The starting design was an antibody Fv directed against a peptidase C60 (sortase A and B family) from Oscillospiraceae. It sat with the third loop of its heavy chain, CDR-H3, reaching in toward the target's strands and the neighbouring loops spread around it.

Target sequence: MEIPALELSLPIISEWNDIRLKQAPCRYQGSVYLDNLIIAGHNYKKHFGGLKNLQTGDTITFTDMDEHCFSYTVTAVEELDRTAIEAMKSGDWDLTLFTCTIGGKKRVTVRCEKNI

Starting design: VH: QVQLVQSGAEVKKPGASVKVSCKASGYDLDGFYAHWVRQAPGQGLEWMGEIYLLHDVTNYNEKFNTRVTMTRDTSTSTVYMELSSLRSEDTAVYYCVLQRLFPRLDAEEYWGQGTTVTVSS VL: DIQLTQSPSFLSASVGDRVTITCSASTSVNSVEWYQQKPGKAPKLLIYTTSKLQSGVPSRFSGSGSGTEFTLTISSLQPEDFATYYCHQYNSDHSTFGQGTKLEIK

Co-folded model of the target and the binder:
Amino acid sequence: MEIPALELSLPIISEWNDIRLKQAPCRYQGSVYLDNLIIAGHNYKKHFGGLKNLQTGDTITFTDMDEHCFSYTVTAVEELDRTAIEAMKSGDWDLTLFTCTIGGKKRVTVRCEKNI
Amino acid sequence: QVQLVQSGAEVKKPGASVKVSCKASGYDLDGFYAHWVRQAPGQGLEWMGEIYLLHDVTNYNEKFNTRVTMTRDTSTSTVYMELSSLRSEDTAVYYCVLQRLFPRLDAEEYWGQGTTVTVSS
Amino acid sequence: DIQLTQSPSFLSASVGDRVTITCSASTSVNSVEWYQQKPGKAPKLLIYTTSKLQSGVPSRFSGSGSGTEFTLTISSLQPEDFATYYCHQYNSDHSTFGQGTKLEIK
């Protein structure tokens, strides 16, 4: 996954656990093919610590294991209460990225739509 | 599976301090919030505070803010709660609770067995 | 701080009864949890995010509600369900428990 505005290039691990989350962001739910992908990452500088700095119009690209490239545009950057998990998981967005704030009280949530 | 084992029961005099430990064998603490909850005899549950273990950031219930300290030791996968200037009203069972940062399977919330602290003259 | 008030505080019921416990919040909250506690034991989580059943909890337990009003329902009371029940909420700053509802055999 590439986020040029953050100078970020990361693998995304499809299988979730605590050890893998220390290594890279992981798929939380959904897929690129179902237009409902949600990716979680820790608030590390090298991972998702910079999500709060994204702006509407910024681009994100994802390349799957078959080298299919998917392009997305950021449509919202918001802070949800950490208990608002259903709000984070819901809606019509094609891609969601999220992490915790440094204080752990909120979730920085980036909403994206697929570029066709 | 998270397995939480708390330290044993304690008897303290007023004005002393107590430090309760909670060991999370088999898991990395950085993936969790830790909470401490107490229950006085015959009473309800009372939240004392939490620690965001990844960044070591504490958030205390204001009732305890001057007397409570929550810490971690990542090398031993252990969290601690220390309560100072003990009073008879602090007699309670103290529970540690680990809550996974990004839960997927269910709530992924795990309770320790509780530690009885008795404060008496 | 957000206050949670449970109703009733005490309930006597028979095996097979349908039981409903309410939790009223002093201001709107995103969701509540429901816990069961038996004497000498740690609380056991039953329901999270208002309506989601925790793993291993029987399907006779259900939760509903939004805003300031939430309910826990036991559709057919079993002998092992006699316990104290707590609702709980967390906003970004503070966790709060209801005062508890003691459910006893009639």
């Amino acid at each position: 996954m590439e986020i040029p505005a953050l100078e970020l290039s990361l693998p995304i691990i499809s299988e979730w656990n605590d050890i893998r989350l220390k290594q890279a962001p992981c798929r939380y739910q959904g897929s690129v093919y179902l237009d409902n992908l949600i990716i979680a990452g820790h608030n590390y500088k090298k991972h998702f610590g910079g999500l709060k700095n994204l702006q509407t119009g910024d681009t994100i690209t994802f390349t799957d294991m078959d080298e299919h490239c998917f392009s997305y545009t950021v449509t919202a950057v918001e802070e949800l209460d950490r208990t608002a998990i259903e709000a984070m998981k819901s809606g019509d967005w094609d891609l969601t990225l999220f992490t915790c704030t440094i204080g752990g009280k909120k979730r920085v949530t980036v909403r994206c739509e697929k570029n066709i | 599976q998270v397995q939480l084992v708390q330290s044993g029961a304690e008897v303290k005099k007023p004005g002393a301090s107590v430090k309760v430990s909670c060991k999370a064998s088999g898991y990395d603490l950085d993936g969790f919030y830790a909470h401490w909850v107490r229950q006085a005899p015959g009473q309800g549950l009372e939240w004392m505070g939490e620690i965001y273990l990844l960044h070591d950031v504490t958030n205390y219930n204001e009732k305890f803010n001057t007397r409570v300290t929550m810490t971690r030791d990542t090398s031993t996968s252990t969290v601690y709660m220390e309560l100072s200037s003990l009073r008879s009203e602090d007699t309670a069972v103290y529970y540690c609770v680990l809550q996974r940062l990004f839960p997927r399977l269910d709530a992924e919330e795990y309770w320790g067995q509780g530690t009885t602290v008795t404060v008496s003259s | 701080d957000i206050q949670l008030t449970q109703s009733p505080s005490f309930l006597s019921a028979s095996v097979g009864d349908r039981v409903t416990i309410t939790c009223s919040a002093s201001t709107s909250v995103n969701s509540v949890e429901w816990y069961q506690q038996k004497p000498g034991k740690a609380p056991k989580l039953l329901i999270y995010t208002t309506s989601k059943l925790q793993s291993g909890v029987p399907s006779r337990f259900s939760g509903s509600g939004s805003g300031t009003e939430f309910t826990l329902t036991i559709s057919s009371l079993q002998p092992e369900d006699f316990a104290t029940y707590y609702c709980h909420q967390y906003n970004s700053d503070h966790s709060t428990f209801g005062q508890g509802t003691k459910l006893e055999i009639k």

All structures and binding effects described here were computed rather than measured. Numbering is sequential along each chain; binder residues are marked HC (heavy chain) or LC (light chain), and unmarked residues belong to the target.

HC Phe102 lay among Trp16, Leu21, Tyr28, Ala40, Phe98 and their neighbours, a largely hydrophobic pocket. HC Tyr33 and HC Tyr52 rested against the loop spanning Ile102 to Gly104. Salt bridges surrounded these contacts, joining HC Asp28 and HC Asp30 to Lys22, HC Glu50 to Arg82, HC Arg100 to Asp18, LC Lys52 to Glu86, and LC Asp93 to Lys105.

According to the prediction, the first trial, HC D28F/L54F/L101I, made the binder worse at holding the target. HC Asp28 had paired with Lys22, HC Leu54 had rested on His42 and Tyr44, and HC Leu101 had touched Cys100. The variant could not be placed reliably. Removing a salt bridge or enlarging a packed side chain may have contributed, but the replacements could not be judged separately, and the starting design was kept.

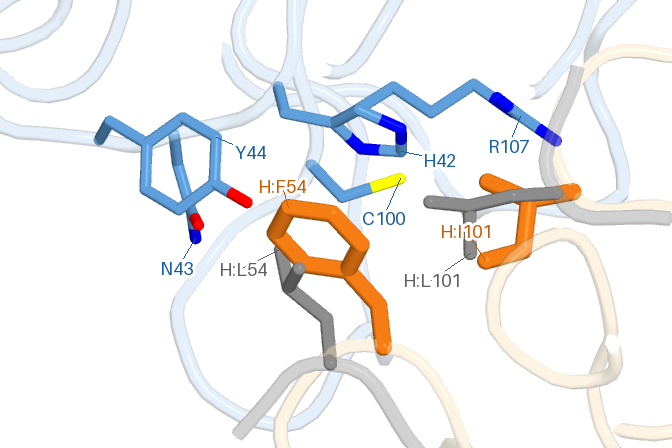
HC L54F/L101I near His42, Tyr44, Cys100 and Arg107, with old side chains in gray, new ones in orange and target residues in blue. In every panel, a dashed line is a polar contact in that particular model; the text counts only contacts that most of the models share.

Under HC H55N, predicted affinity went down. In CDR-H2, the histidine had hydrogen-bonded to the backbone of Asn43 and packed against Ile102; asparagine bonded to the Ile102 backbone instead. HC Tyr52 picked up a bond to Asn43, but HC Arg104 lost its bond to Tyr28 and LC Asn30 its bond to Thr83. The smaller amide apparently could not replace the ring without unsettling distant contacts.

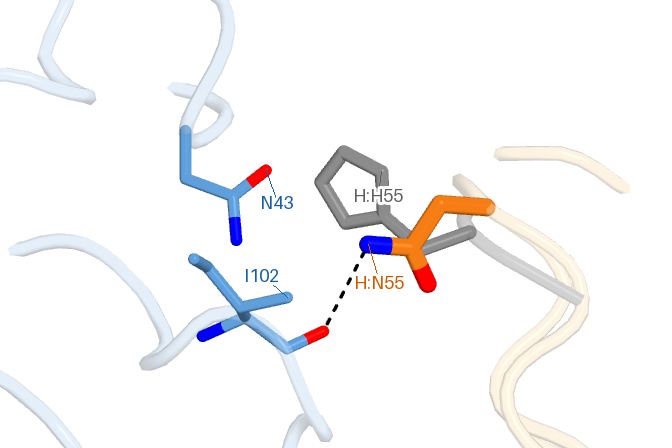
HC H55N beside Asn43 and Ile102.

The next trial concerned HC Y27N/G31S/Y52K, which greatly weakened modelled binding. HC Tyr27 and HC Gly31 had only grazed the target, whereas HC Tyr52 had covered Ile102, Gly103 and Gly104. No dependable pose emerged. Glycines leave backbone exposed for a flat ring to lie on, so a flexible, charged lysine was plausibly a poor substitute, although either CDR-H1 replacement could also have altered that loop's shape.

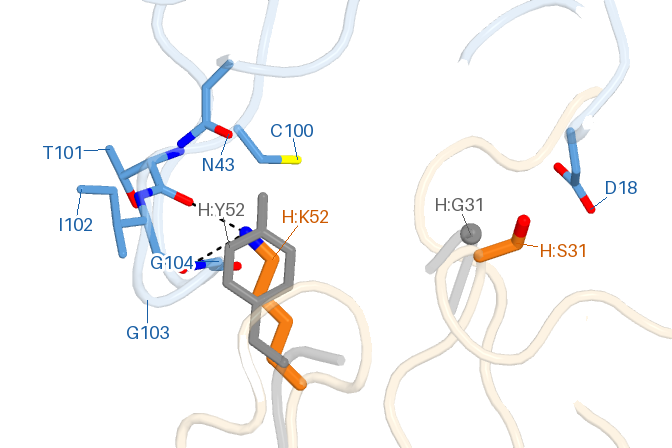
HC Y52K/G31S with Asp18, Asn43 and the stretch from Cys100 to Gly104.

With HC L101E/P103F and LC N30Y, the binder was predicted to hold the target far less well. HC Leu101 and HC Pro103, flanking the pocket phenylalanine, had made backbone hydrogen bonds to Arg107 and Tyr28, respectively, and LC Asn30 had bonded to Thr83. The new complex was too uncertain to interpret. Introducing a charge beside the pocket and removing proline's constraint may both have disturbed CDR-H3.

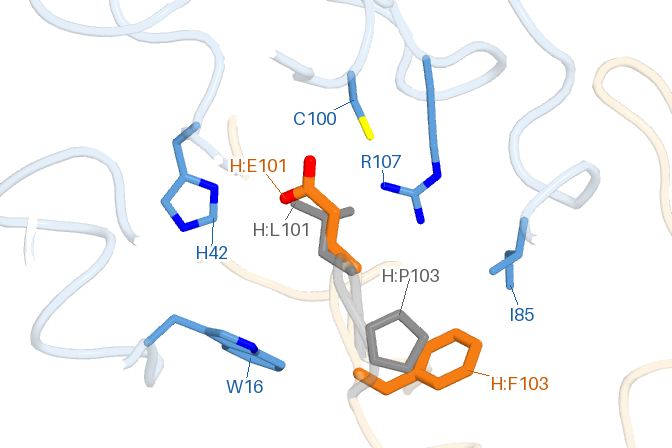
HC L101E/P103F among Trp16, His42, Ile85, Cys100 and Arg107.

Under HC R104L, computed affinity held roughly steady. Leucine packed against Trp16 and Tyr28 as arginine had, but could not reproduce its hydrogen bond to the Tyr28 backbone. Elsewhere, LC Asn91 gained a backbone bond to Arg82 while HC His55 lost its bond to Asn43. Nonpolar packing seemed sufficient in this setting, but with no clear gain the starting design remained the best design so far.

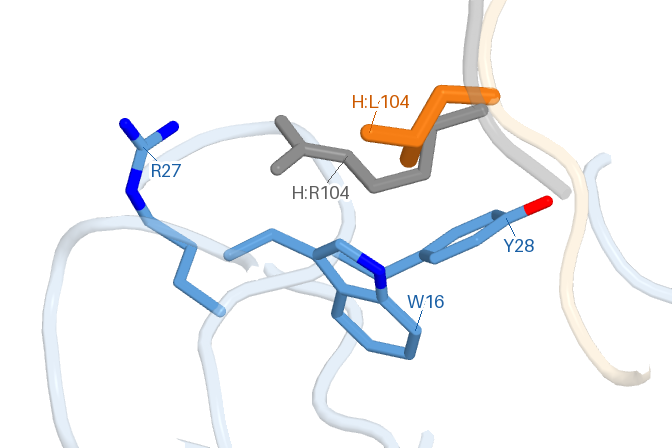
HC R104L next to Trp16, Arg27 and Tyr28.

The combination of HC L105Q/A107Y and LC Y90L helped predicted binding. Neither heavy-chain position touched the target consistently, before or after. In CDR-L3, LC Tyr90 had packed on Arg82, and leucine contacted both Arg82 and Thr83. HC Arg104 gained a bond to the Trp16 backbone, and HC Asp106 settled against Ile85, though close to the like-charged Glu86. HC Phe102 lost contact with Gly41, Cys100 and Arg107. These shifts suggested a reseating of CDR-H3, for which no single replacement could be credited. All three were carried forward in the new best design so far.

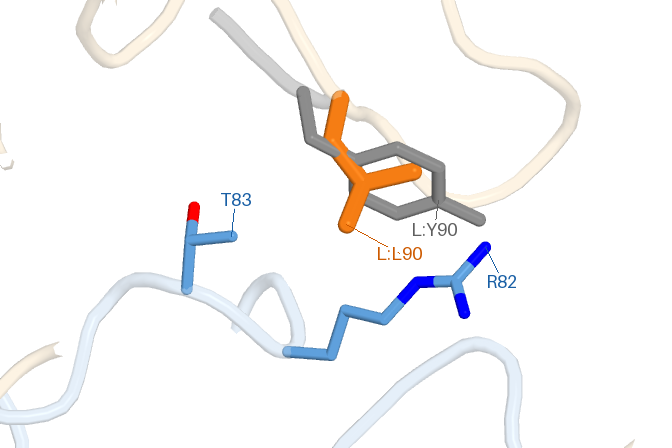
LC Y90L against Arg82 and Thr83.

Repeated on this background, HC R104L was predicted to loosen the binder's hold. Arginine had both packed on Trp16 and bonded to its backbone, whereas leucine only brushed Trp16, Asp18 and Leu21. The pose shifted, and despite some new hydrogen bonds, packing on Lys22, Tyr44 and Ile102 was lost. Leucine had perhaps been tolerated earlier because it preserved the aromatic packing, which it failed to do here. The arginine was retained.

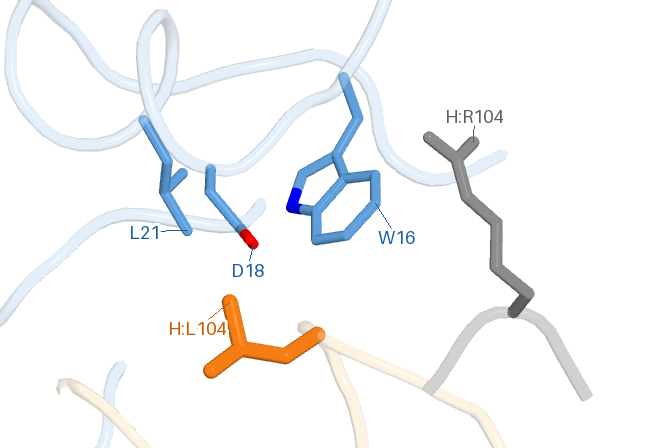
HC R104L near Trp16, Asp18 and Leu21, with the old binder laid onto the new pose.

Under HC L101I alone, predicted affinity went up. The backbone hydrogen bond to Arg107 persisted, and the adjacent HC Phe102 regained contact with Gly41. Isoleucine branches closer to the backbone than leucine and may have steadied the loop at the pocket, though the contacts changed too little to establish this. The result suggested that the first trial had suffered from its other replacements, albeit on a different background. This variant became the best design so far.

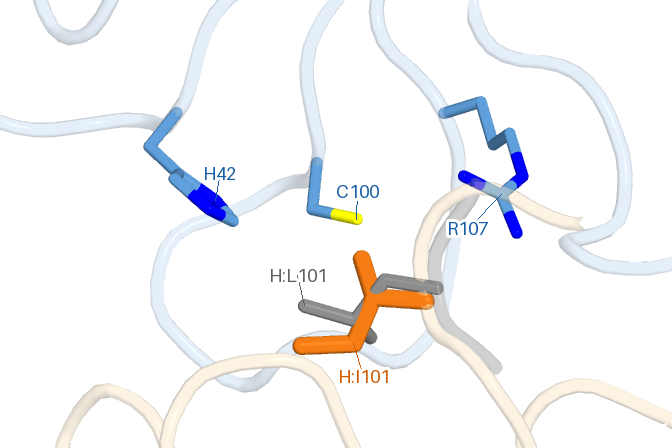
HC L101I beside His42, Cys100 and Arg107.

HC D28N/F102Y with LC L90V, the following trial, severely impaired modelled binding and gave no trustworthy pose. The replacements removed a charge paired with Lys22, added a hydroxyl to the ring in the pocket, and shortened the side chain lying on Arg82 and Thr83. Burying a hydroxyl without a partner is costly and offered one explanation, but its share of the loss was unknown.

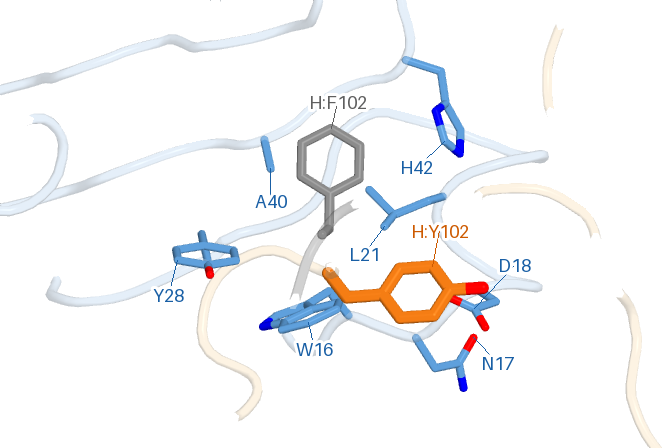
HC F102Y among Trp16, Leu21, Tyr28, Ala40 and His42, with the variant laid onto the earlier design's pose.

According to the prediction, HC H55R/I101L with LC N30E left the binder much worse at holding the target. The original residues had hydrogen-bonded to Asn43, Arg107 and Thr83, respectively. Now HC Arg55 met the target's Gln55 and formed a salt bridge with Asp58, HC Leu101 lay on Lys45, and LC Glu30 lay on Tyr44. Such different partners implied that the binder had moved, and the new salt bridge evidently did not repay the contacts given up.

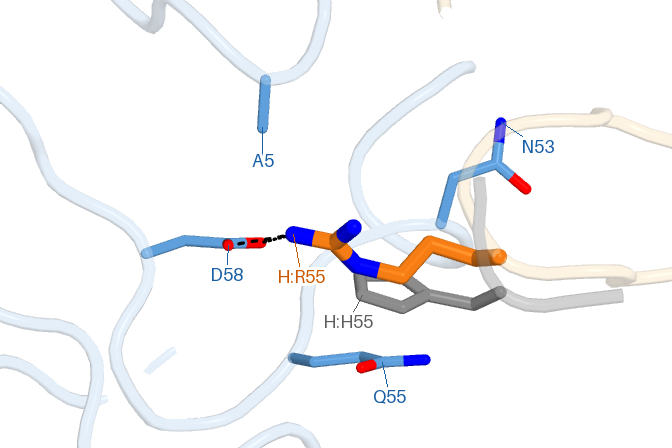
HC H55R near the target's Asn53, Gln55 and Asp58, with the old binder laid onto the new pose.

Under HC F32I/Y33L/Y52R, computed affinity fell sharply. HC Phe32 had scarcely reached Asp18, but HC Tyr33 had packed on Arg82 and Gly104 and bonded to the Gly104 backbone, while HC Tyr52 had covered the same loop and bonded to Asn43. The variant's position could not be resolved. Losing both tyrosines probably deprived this loop of the flat surfaces and hydroxyls that had held it.

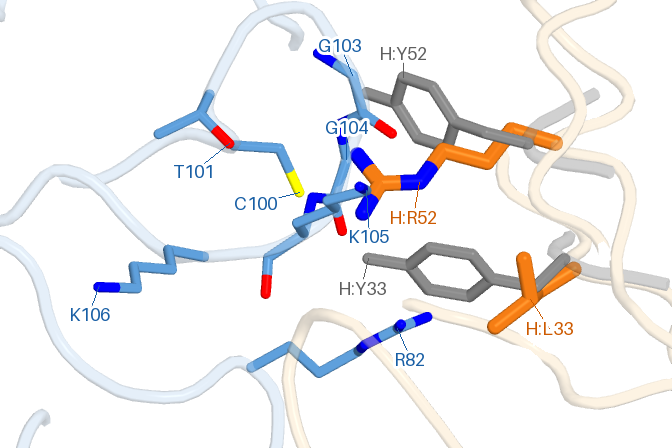
HC Y52R/Y33L near Arg82, Gly103, Gly104 and Lys105, with the variant laid onto the earlier design's pose.

Another trial examined HC F32Y/Q99F/P103G, which markedly hurt predicted binding. HC Tyr32 remained as peripheral as the phenylalanine had been, and HC Phe99 packed on Arg82, which glutamine had only grazed. HC Gly103, however, kept neither the proline's backbone bond to Tyr28 nor its packing on Ile85. HC Phe102 also lost Leu21, and the CDR-H2 bonds to Asn43 disappeared. A more flexible CDR-H3 was a plausible cause, though the replacements were not separated.

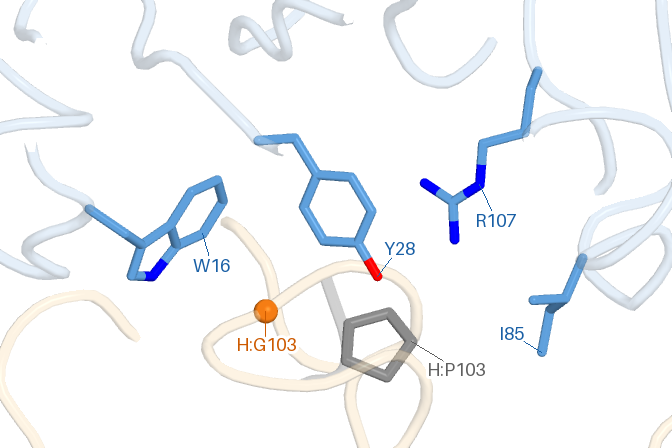
HC P103G with Trp16, Tyr28, Ile85 and Arg107.

HC E50K by itself was predicted to make the binder far worse at holding the target. The glutamate had formed a salt bridge with Arg82, and the lysine variant yielded no reliable pose. Reversing the charge presumably turned attraction into repulsion, on a part of the target that also presented Lys105.

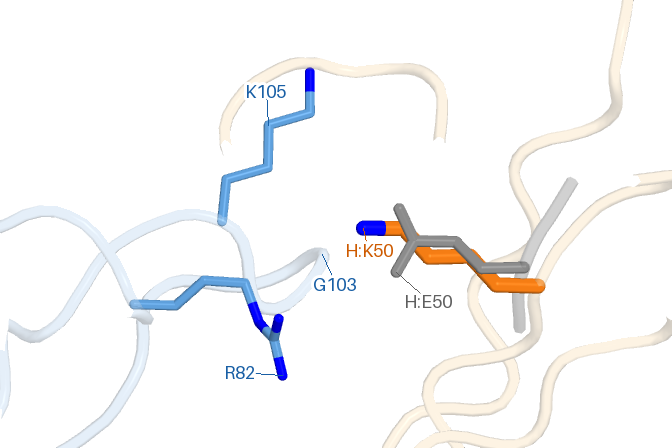
HC E50K near Arg82, Gly103 and Lys105.

Under HC F102I with LC N30R/S92A, expected affinity dropped steeply, and the complex could not be modelled with confidence. Isoleucine would probably fill the pocket less completely than phenylalanine. LC Asn30 had contacted Thr83 and Ala84, however, and LC Ser92 had lain against Lys105 and Lys106, so a bulky positive charge or a missing hydroxyl could also have mattered.

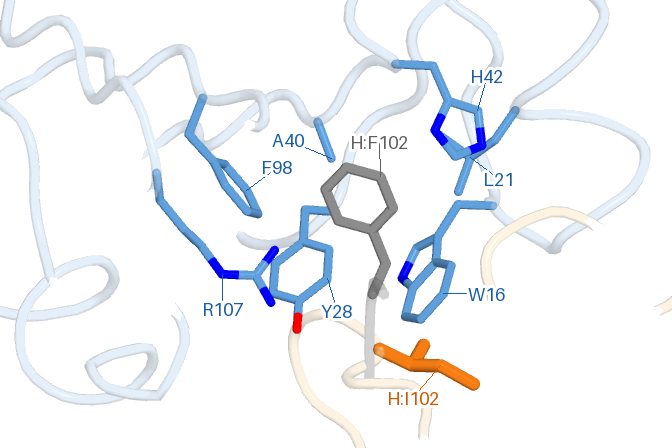
HC F102I among Trp16, Leu21, Tyr28, Ala40 and Phe98, with the variant laid onto the earlier design's pose.

HC Y52R/L54V together with LC N30A substantially weakened predicted binding. HC Arg52 kept Gly103 and Gly104 and bonded to the Thr101 backbone, but lacked the tyrosine's contacts with Asn43 and Ile102. The shorter HC Val54 reached Tyr44 but no longer His42, and LC Ala30 lost steady contact with the target. New hydrogen bonds from LC Ser92 to Asp81 and Lys105 apparently did not offset these scattered losses.

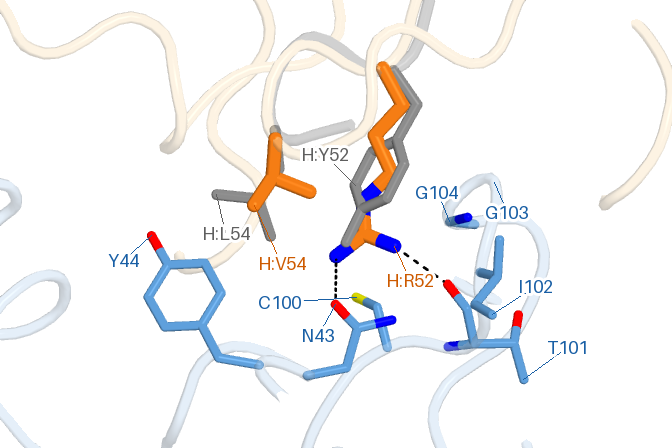
HC Y52R/L54V beside Asn43, Tyr44 and the stretch from Cys100 to Gly104.

The best design overall therefore carried HC L101I/L105Q/A107Y and LC Y90L. It was predicted to bind far better than the starting design, with moderate confidence in the modelled interface.

Final design: VH: QVQLVQSGAEVKKPGASVKVSCKASGYDLDGFYAHWVRQAPGQGLEWMGEIYLLHDVTNYNEKFNTRVTMTRDTSTSTVYMELSSLRSEDTAVYYCVLQRIFPRQDYEEYWGQGTTVTVSS VL: DIQLTQSPSFLSASVGDRVTITCSASTSVNSVEWYQQKPGKAPKLLIYTTSKLQSGVPSRFSGSGSGTEFTLTISSLQPEDFATYYCHQLNSDHSTFGQGTKLEIK

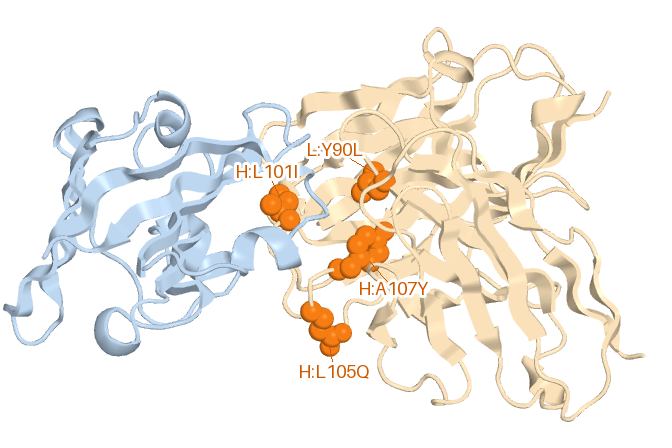
The whole final complex, with the target in pale blue, the binder in pale orange and side chains differing from the start as orange spheres.

Taken together, the predictions favored a nonpolar aromatic ring, HC Phe102, in the pocket lined by Trp16, Leu21, Ala40 and Phe98. Around it they favored isoleucine over leucine at HC 101, a rigid proline at HC 103 and, in the improved design, an arginine against Trp16 at HC 104. Arg82 called for an acidic partner at HC 50, with leucine at LC 90 packing alongside. The Ile102 to Gly104 loop suited tyrosines at HC 33 and HC 52, Asn43 a histidine at HC 55, and Thr83 a small hydrogen-bonding residue at LC 30, while acidic side chains matched Lys22 and Lys105.

The clearest thing to avoid was a positive charge at HC 50, facing Arg82. Variants that put basic residues at HC 52, replaced HC Phe102 or removed HC Pro103 were also strongly disfavored in the predictions, although each carried other replacements that may have shared the responsibility.